A nanobody against Staphylococcus thiamine monophosphate synthase

The starting design is a 123-residue nanobody that meets its target, Staphylococcus thiamine monophosphate synthase, through the CDR2 and CDR3 loops. All structures and binding changes here are computed rather than measured.

Target: MIIAVTPYELLTDQHIQRLNMIEPQIDGVLLRTPMTQLSLIEWLHALLQDEFPKSKVIIHTDITLAKRMGIQRLHFKEGDKQAFHLKETHPSYSVSMSVHHVESIIKAREHQLDFGLFGHVFPSASKQGKPPRTNAEVCAALSEQFPLIAIGGIDQHTVTQVNPKFIGMACIRSAFNIPIQVFDEMVQKWKMNKER

Starting design: QWQLVESGGGLVQAGGSLRLSCTASGFISDFAQVGWYRQTAGNEREWVAFILVGDFTRYADSVKGRFTISRDNAKNTVYLQMNSLKPEDTAVYYCAANRPFLGVLSAGTMDYWGQGTPVTVSS

Numbering runs sequentially along each chain and follows no antibody scheme. In CDR2, Val53 rests on target Ile167, Phe56 covers target Gln145, Phe146 and Pro147, and Arg58 hydrogen-bonds to the backbone of target Leu113. In CDR3, Leu102 lies against target Met1 and Phe115, while the loop's backbone hydrogen-bonds to target Ser92 and Ser94. Every mutation is in the binder, and each variant is built on and compared with the best design so far.

Phe56 lies across target Gln145, Phe146 and Pro147. Is Phe56 to Ile harmful or helpful?

Prediction: Very harmful, apparently. No reliable bound arrangement emerges. In this setting, CDR2 may depend on the broad ring to cover that patch.

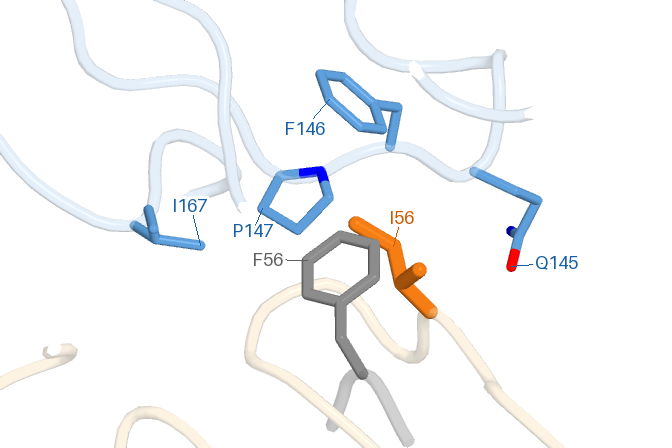
Phe56 to Ile beside target Gln145, Phe146 and Pro147, with the old side chain gray, the new one orange and target residues blue. Only one of the repeated predictions is pictured each time, with dashes for its possible hydrogen bonds; the text counts only contacts that most of the models share.

Phe101 contacts target Ser55 and Arg73. Does Phe101 to Asp rate as positive, negative or null for affinity?

Prediction: Strongly negative, most likely. The binder cannot be placed with confidence. A carboxylate may be costly to strip of water here, particularly with target Asp27 near the loop.

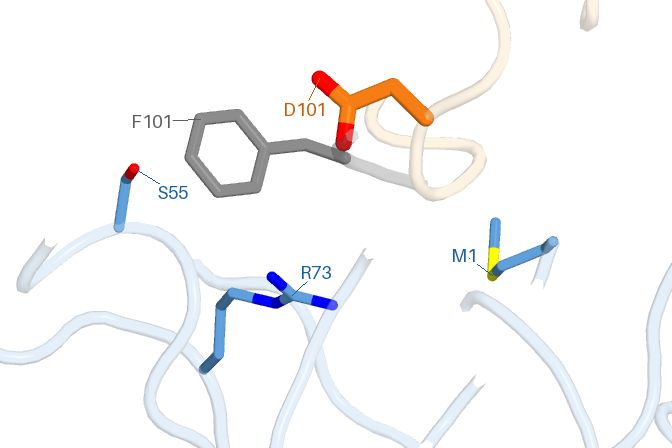
Phe101 to Asp, with target Met1, Ser55 and Arg73.

Thr109, in CDR3, has no lasting contact with the target. Is the interaction likely to be reinforced by Thr109 to Tyr?

Prediction: Yes, likely reinforced. Tyrosine packs against target Ser55 and Gln72 and hydrogen-bonds to the latter's backbone, apparently spanning a gap that threonine cannot. The mutation is carried forward.

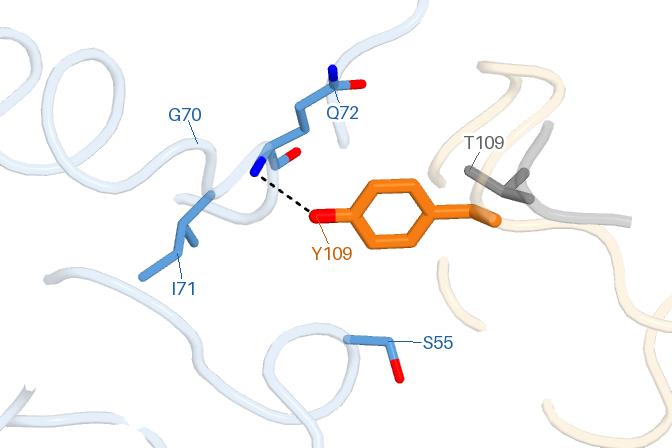
Thr109 to Tyr, with target Ser55, Gly70, Ile71 and Gln72.

Arg58 bonds to the backbone of target Leu113 but sits near another positive charge, target Lys87. Does Arg58 to Gln improve complementarity?

Prediction: No, modelled binding worsens. Glutamine removes the charge conflict and hydrogen-bonds to target Asp114 instead. Arginine's reach and backbone bond seem to outweigh the repulsion.

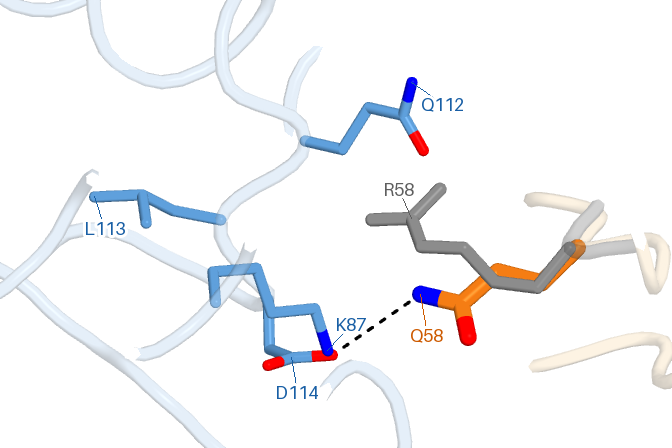
Arg58 to Gln, with target Lys87, Leu113 and Asp114.

Arg58 therefore stays, bonded to target Leu113. How does predicted affinity change with Arg58 to Val?

Prediction: It falls sharply, leaving no dependable model of the complex. Short, nonpolar valine cannot offer the side-chain hydrogen bond that even glutamine makes, which may explain the larger loss.

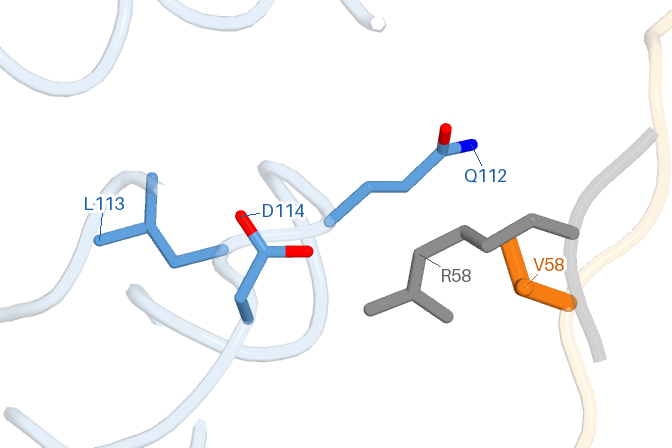
Arg58 to Val, with target Gln112, Leu113 and Asp114.

In the best design so far, Phe56 covers target Gln145 through Pro147, Pro100 grazes target Asp27, and Phe101 now lies on target Met1, Phe115 and Ile167. Are Phe56 to Ile, Pro100 to Ala and Phe101 to Gly together harmful or helpful?

Prediction: Helpful, apparently, and all three are kept. Ile56 touches target Pro147, Ala100 rests on target Asp27, and Gly101 makes only glancing contact. Binder Leu102 gains packing against target Phe115, as does binder Tyr109 against target Arg73, while binder Trp47, Val104 and Ser106 give up some contact. CDR3 may settle better with small residues, but no single mutation can take the credit. Ile56 fares badly alone, so context evidently matters.

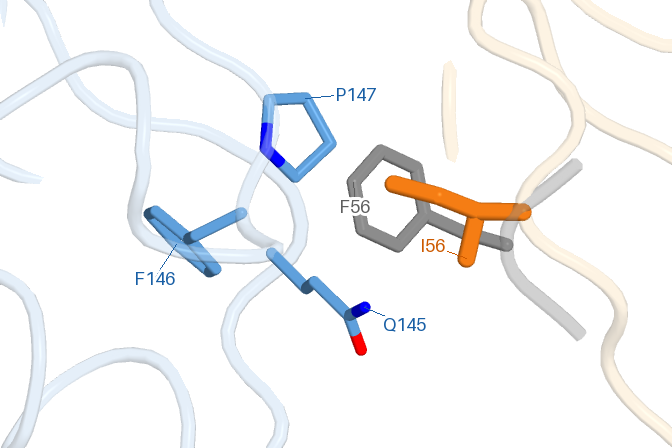
Phe56 to Ile, with target Gln145, Phe146 and Pro147.

Gly54, in CDR2, makes no consistent target contact. Is Gly54 to Leu positive, negative or null for affinity?

Prediction: Positive, most likely. Leucine reaches target Phe146, Pro147 and Ile167, probably burying nonpolar surface that glycine leaves open. Binder Val53 also picks up target Pro147, and binder Leu105 picks up target Pro91. Leu54 is carried forward.

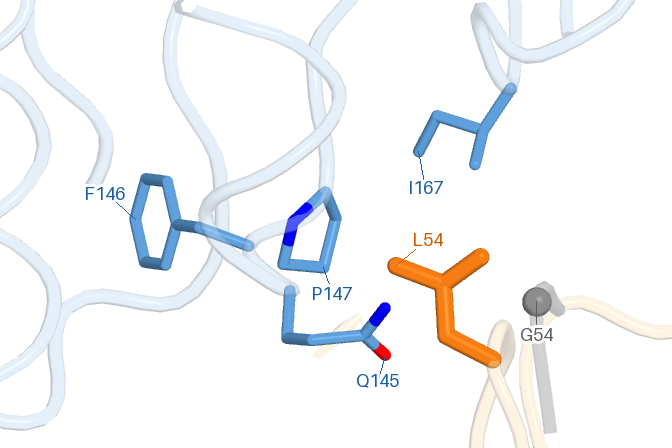
Gly54 to Leu, with target Phe146, Pro147 and Ile167.

Val53 touches target Pro147 and Ile167; Leu102 touches target Met1, Phe115 and Pro147; Tyr109 touches target Ser55, Gln72 and Arg73. Are Val53 to Ser, Leu102 to Ile and Tyr109 to Thr together likely to reinforce the interaction?

Prediction: No, it is likely badly undermined. Ser53 and Thr109 only brush the target, and binder Leu54 loses target Phe146 and Pro147, although Ile102 still meets target Met1 and Phe115. Thinner packing in both loops is a plausible cause.

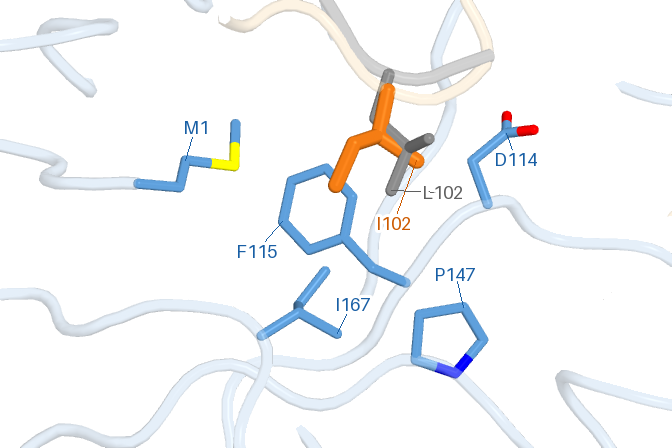
Leu102 to Ile, with target Met1, Phe115, Pro147 and Ile167.

Besides its packing, Tyr109 hydrogen-bonds to the backbone of target Gln72. Does Tyr109 to Ala improve the fit?

Prediction: No, computed binding worsens. Alanine makes no stable contact, presumably because a methyl group falls short of the target.

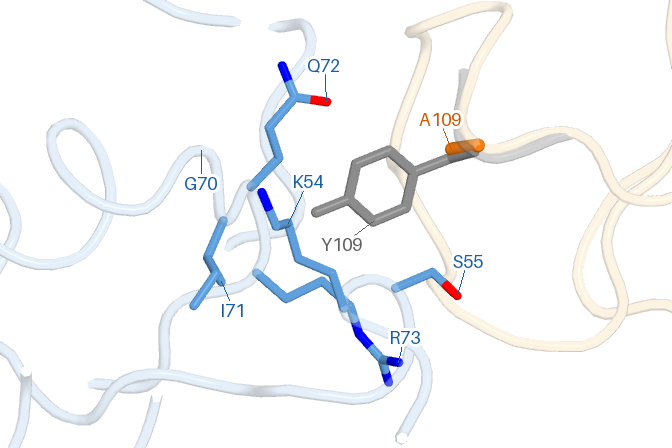
Tyr109 to Ala, with target Ser55, Gln72 and Arg73.

Ser106, in CDR3, hydrogen-bonds to target Gln72. What happens to predicted affinity with Ser106 to Leu?

Prediction: It falls. Leucine leans on target Gln72 and Ser92, and contact with target Pro91 passes from binder Leu105 to binder Trp47. On this polar surface, packing seems a poor substitute for the hydrogen bond.

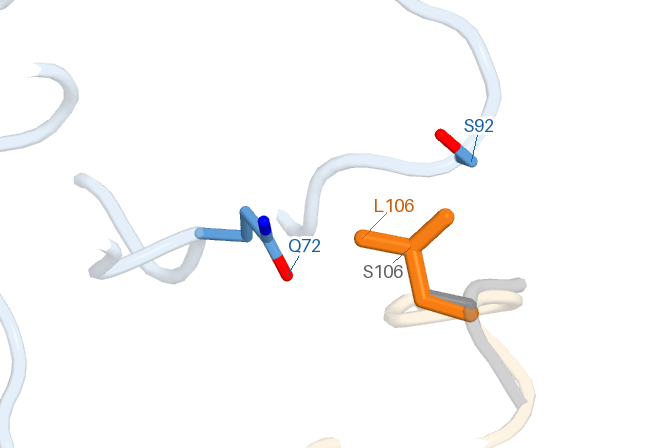
Ser106 to Leu, with target Gln72 and Ser92.

Ala100 rests on target Asp27, Leu102 on the nonpolar patch around target Phe115, and Tyr109 on target Ser55, Gln72 and Arg73. Is combining Ala100 to Leu, Leu102 to Arg and Tyr109 to Thr harmful or helpful?

Prediction: Very harmful, apparently, with no trustworthy placement of the binder. Putting a charge into the nonpolar patch and removing the tyrosine could both contribute, but the three effects cannot be separated.

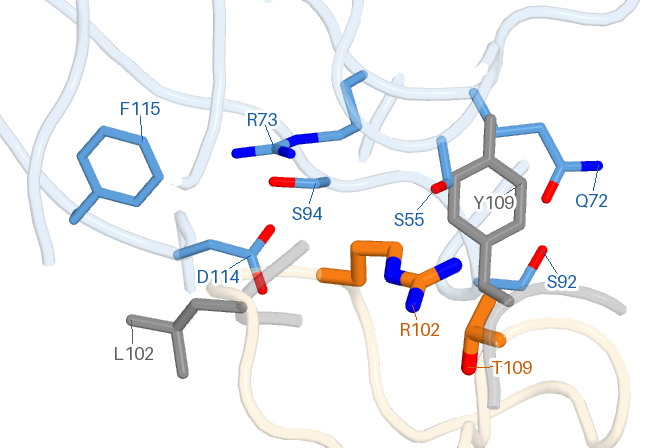
Leu102 to Arg and Tyr109 to Thr, with target Ser55, Gln72, Arg73 and Phe115.

Tyr109 still lies along target Ser55, Gln72 and Arg73. Is Tyr109 to Arg likely to reinforce the interaction?

Prediction: No, it is likely much weakened. Arginine hydrogen-bonds to the backbone of target Gly70 but loses the ring's packing. Its charge may also be unwelcome near target Arg73.

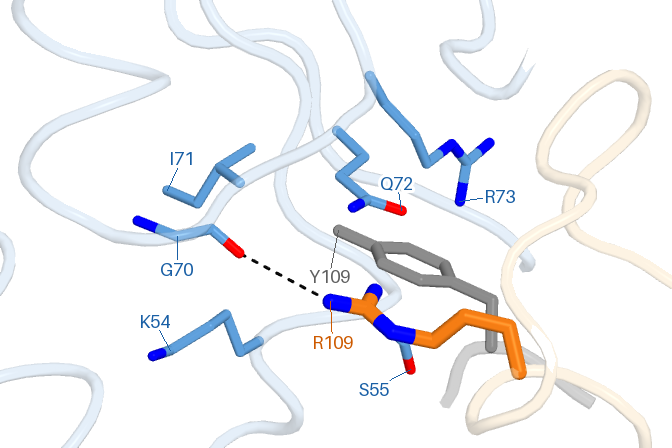
Tyr109 to Arg, with target Ser55, Gly70, Gln72 and Arg73.

Gly101 only skims target Arg73 and Ser94. Does Gly101 to Tyr improve complementarity?

Prediction: No, modelled binding is about unchanged. Tyrosine hydrogen-bonds to target Ser55 and packs against it and target Lys56 and Arg73. Binder Gly103 gains a backbone bond to target Lys87, but binder Val104 leaves target Ser94. Gains and costs may cancel, and glycine stays.

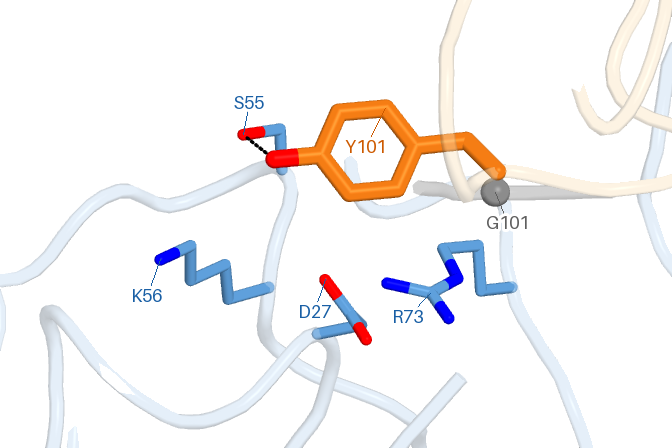
Gly101 to Tyr, with target Ser55, Lys56 and Arg73.

Leu102 sits against target Met1, Phe115 and Pro147, its backbone bonded to target Ser94. How does predicted affinity respond to Leu102 to Phe?

Prediction: It falls. Phenylalanine keeps those contacts and adds target Asp114, so the contacts alone do not explain the loss. The rigid ring may fit less comfortably.

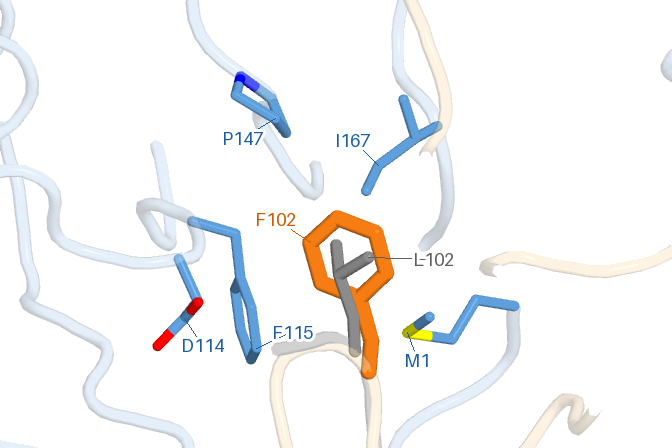
Leu102 to Phe, with target Met1, Asp114, Phe115 and Pro147.

Leu102 occupies that same patch, Val104 touches target Ser94, and Leu105 touches target Pro91 and Ser92. Are Leu102 to Trp, Val104 to His and Leu105 to Ile jointly harmful or helpful?

Prediction: Severely harmful, apparently. No convincing complex forms in the model. Tryptophan's bulk is one suspect, though any of the three could disturb this stretch's backbone bonds.

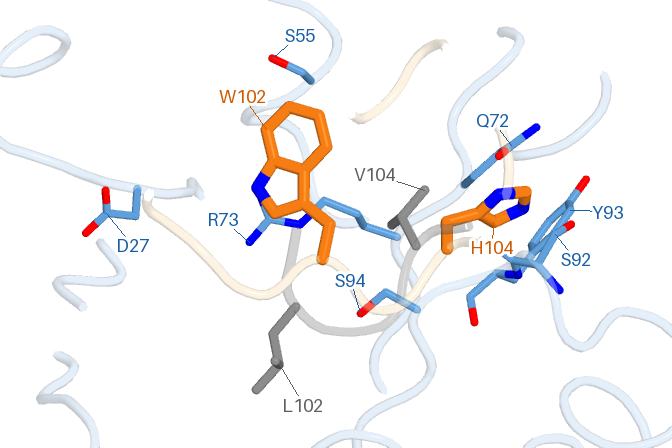
Leu102 to Trp and Val104 to His, laid onto the earlier design's pose, with target Arg73, Ser92, Tyr93 and Ser94.

Leu102 remains on target Met1, Phe115 and Pro147. Does Leu102 to Met rate as positive, negative or null for affinity?

Prediction: Null, most likely. Methionine trades target Pro147 for Ile167 and preserves the other contacts. A flexible nonpolar chain of similar size seems to serve equally well. Leucine is retained.

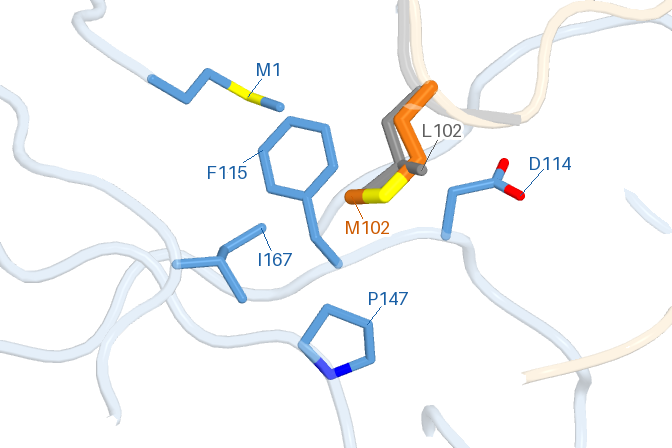
Leu102 to Met, with target Met1, Phe115, Pro147 and Ile167.

Leu105 lies on target Pro91 and Ser92, pairing backbone to backbone with the latter. Is the interaction likely to be reinforced by Leu105 to Tyr?

Prediction: No, likely undermined. Tyrosine keeps the same partners, and binder Gly103 even gains a backbone bond to target Lys87. The contacts leave this decline unexplained.

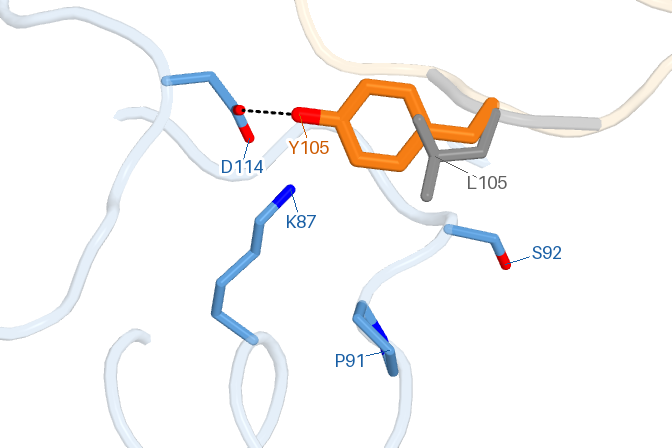
Leu105 to Tyr, with target Lys87, Pro91 and Ser92.

Tyr109 spans target Ser55, Gln72 and Arg73 and bonds to the target backbone. Does Tyr109 to Ile improve complementarity?

Prediction: No, computed binding worsens greatly. Isoleucine reaches only target Ser55, which suggests that nonpolar bulk cannot replace tyrosine's length, flat ring and hydroxyl.

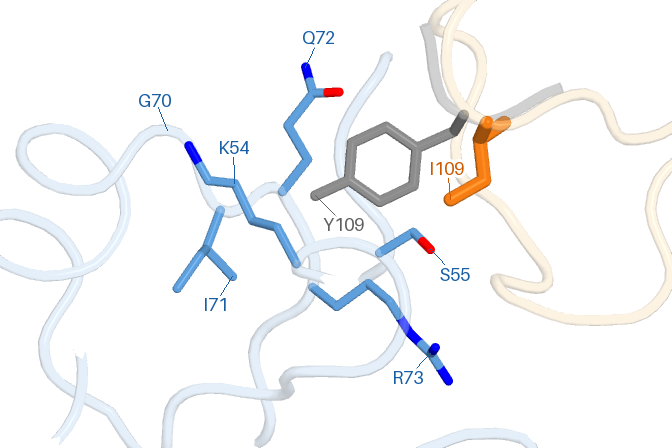
Tyr109 to Ile, with target Ser55, Gln72 and Arg73.

The best design overall carries Gly54 to Leu, Phe56 to Ile, Pro100 to Ala, Phe101 to Gly and Thr109 to Tyr. It is predicted to bind far better than the start, with a confidently modelled interface.

Final design: QWQLVESGGGLVQAGGSLRLSCTASGFISDFAQVGWYRQTAGNEREWVAFILVLDITRYADSVKGRFTISRDNAKNTVYLQMNSLKPEDTAVYYCAANRAGLGVLSAGYMDYWGQGTPVTVSS

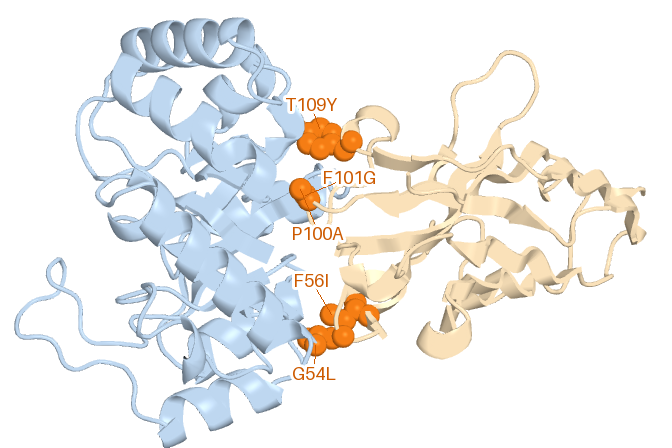
The final complex, with the target pale blue, the binder pale orange and side chains that differ from the start as orange spheres.

Against this target, the predictions favor nonpolar side chains in CDR2, where Val53, Leu54 and Ile56 together cover target Phe146, Pro147 and Ile167. They prefer arginine to glutamine or valine at binder position 58, which forms a salt bridge with target Asp114 in the final model.

In CDR3, they favor leucine or methionine at 102 against target Met1 and Phe115, leucine at 105 beside target Pro91 and Ser92, serine at 106 to bond with target Gln72, and tyrosine at 109 for both packing and a hydrogen bond. Position 101 accepts glycine or tyrosine. They argue against aspartate at 101, aromatic rings at 102 or 105, leucine at 106, and every tested replacement for Tyr109.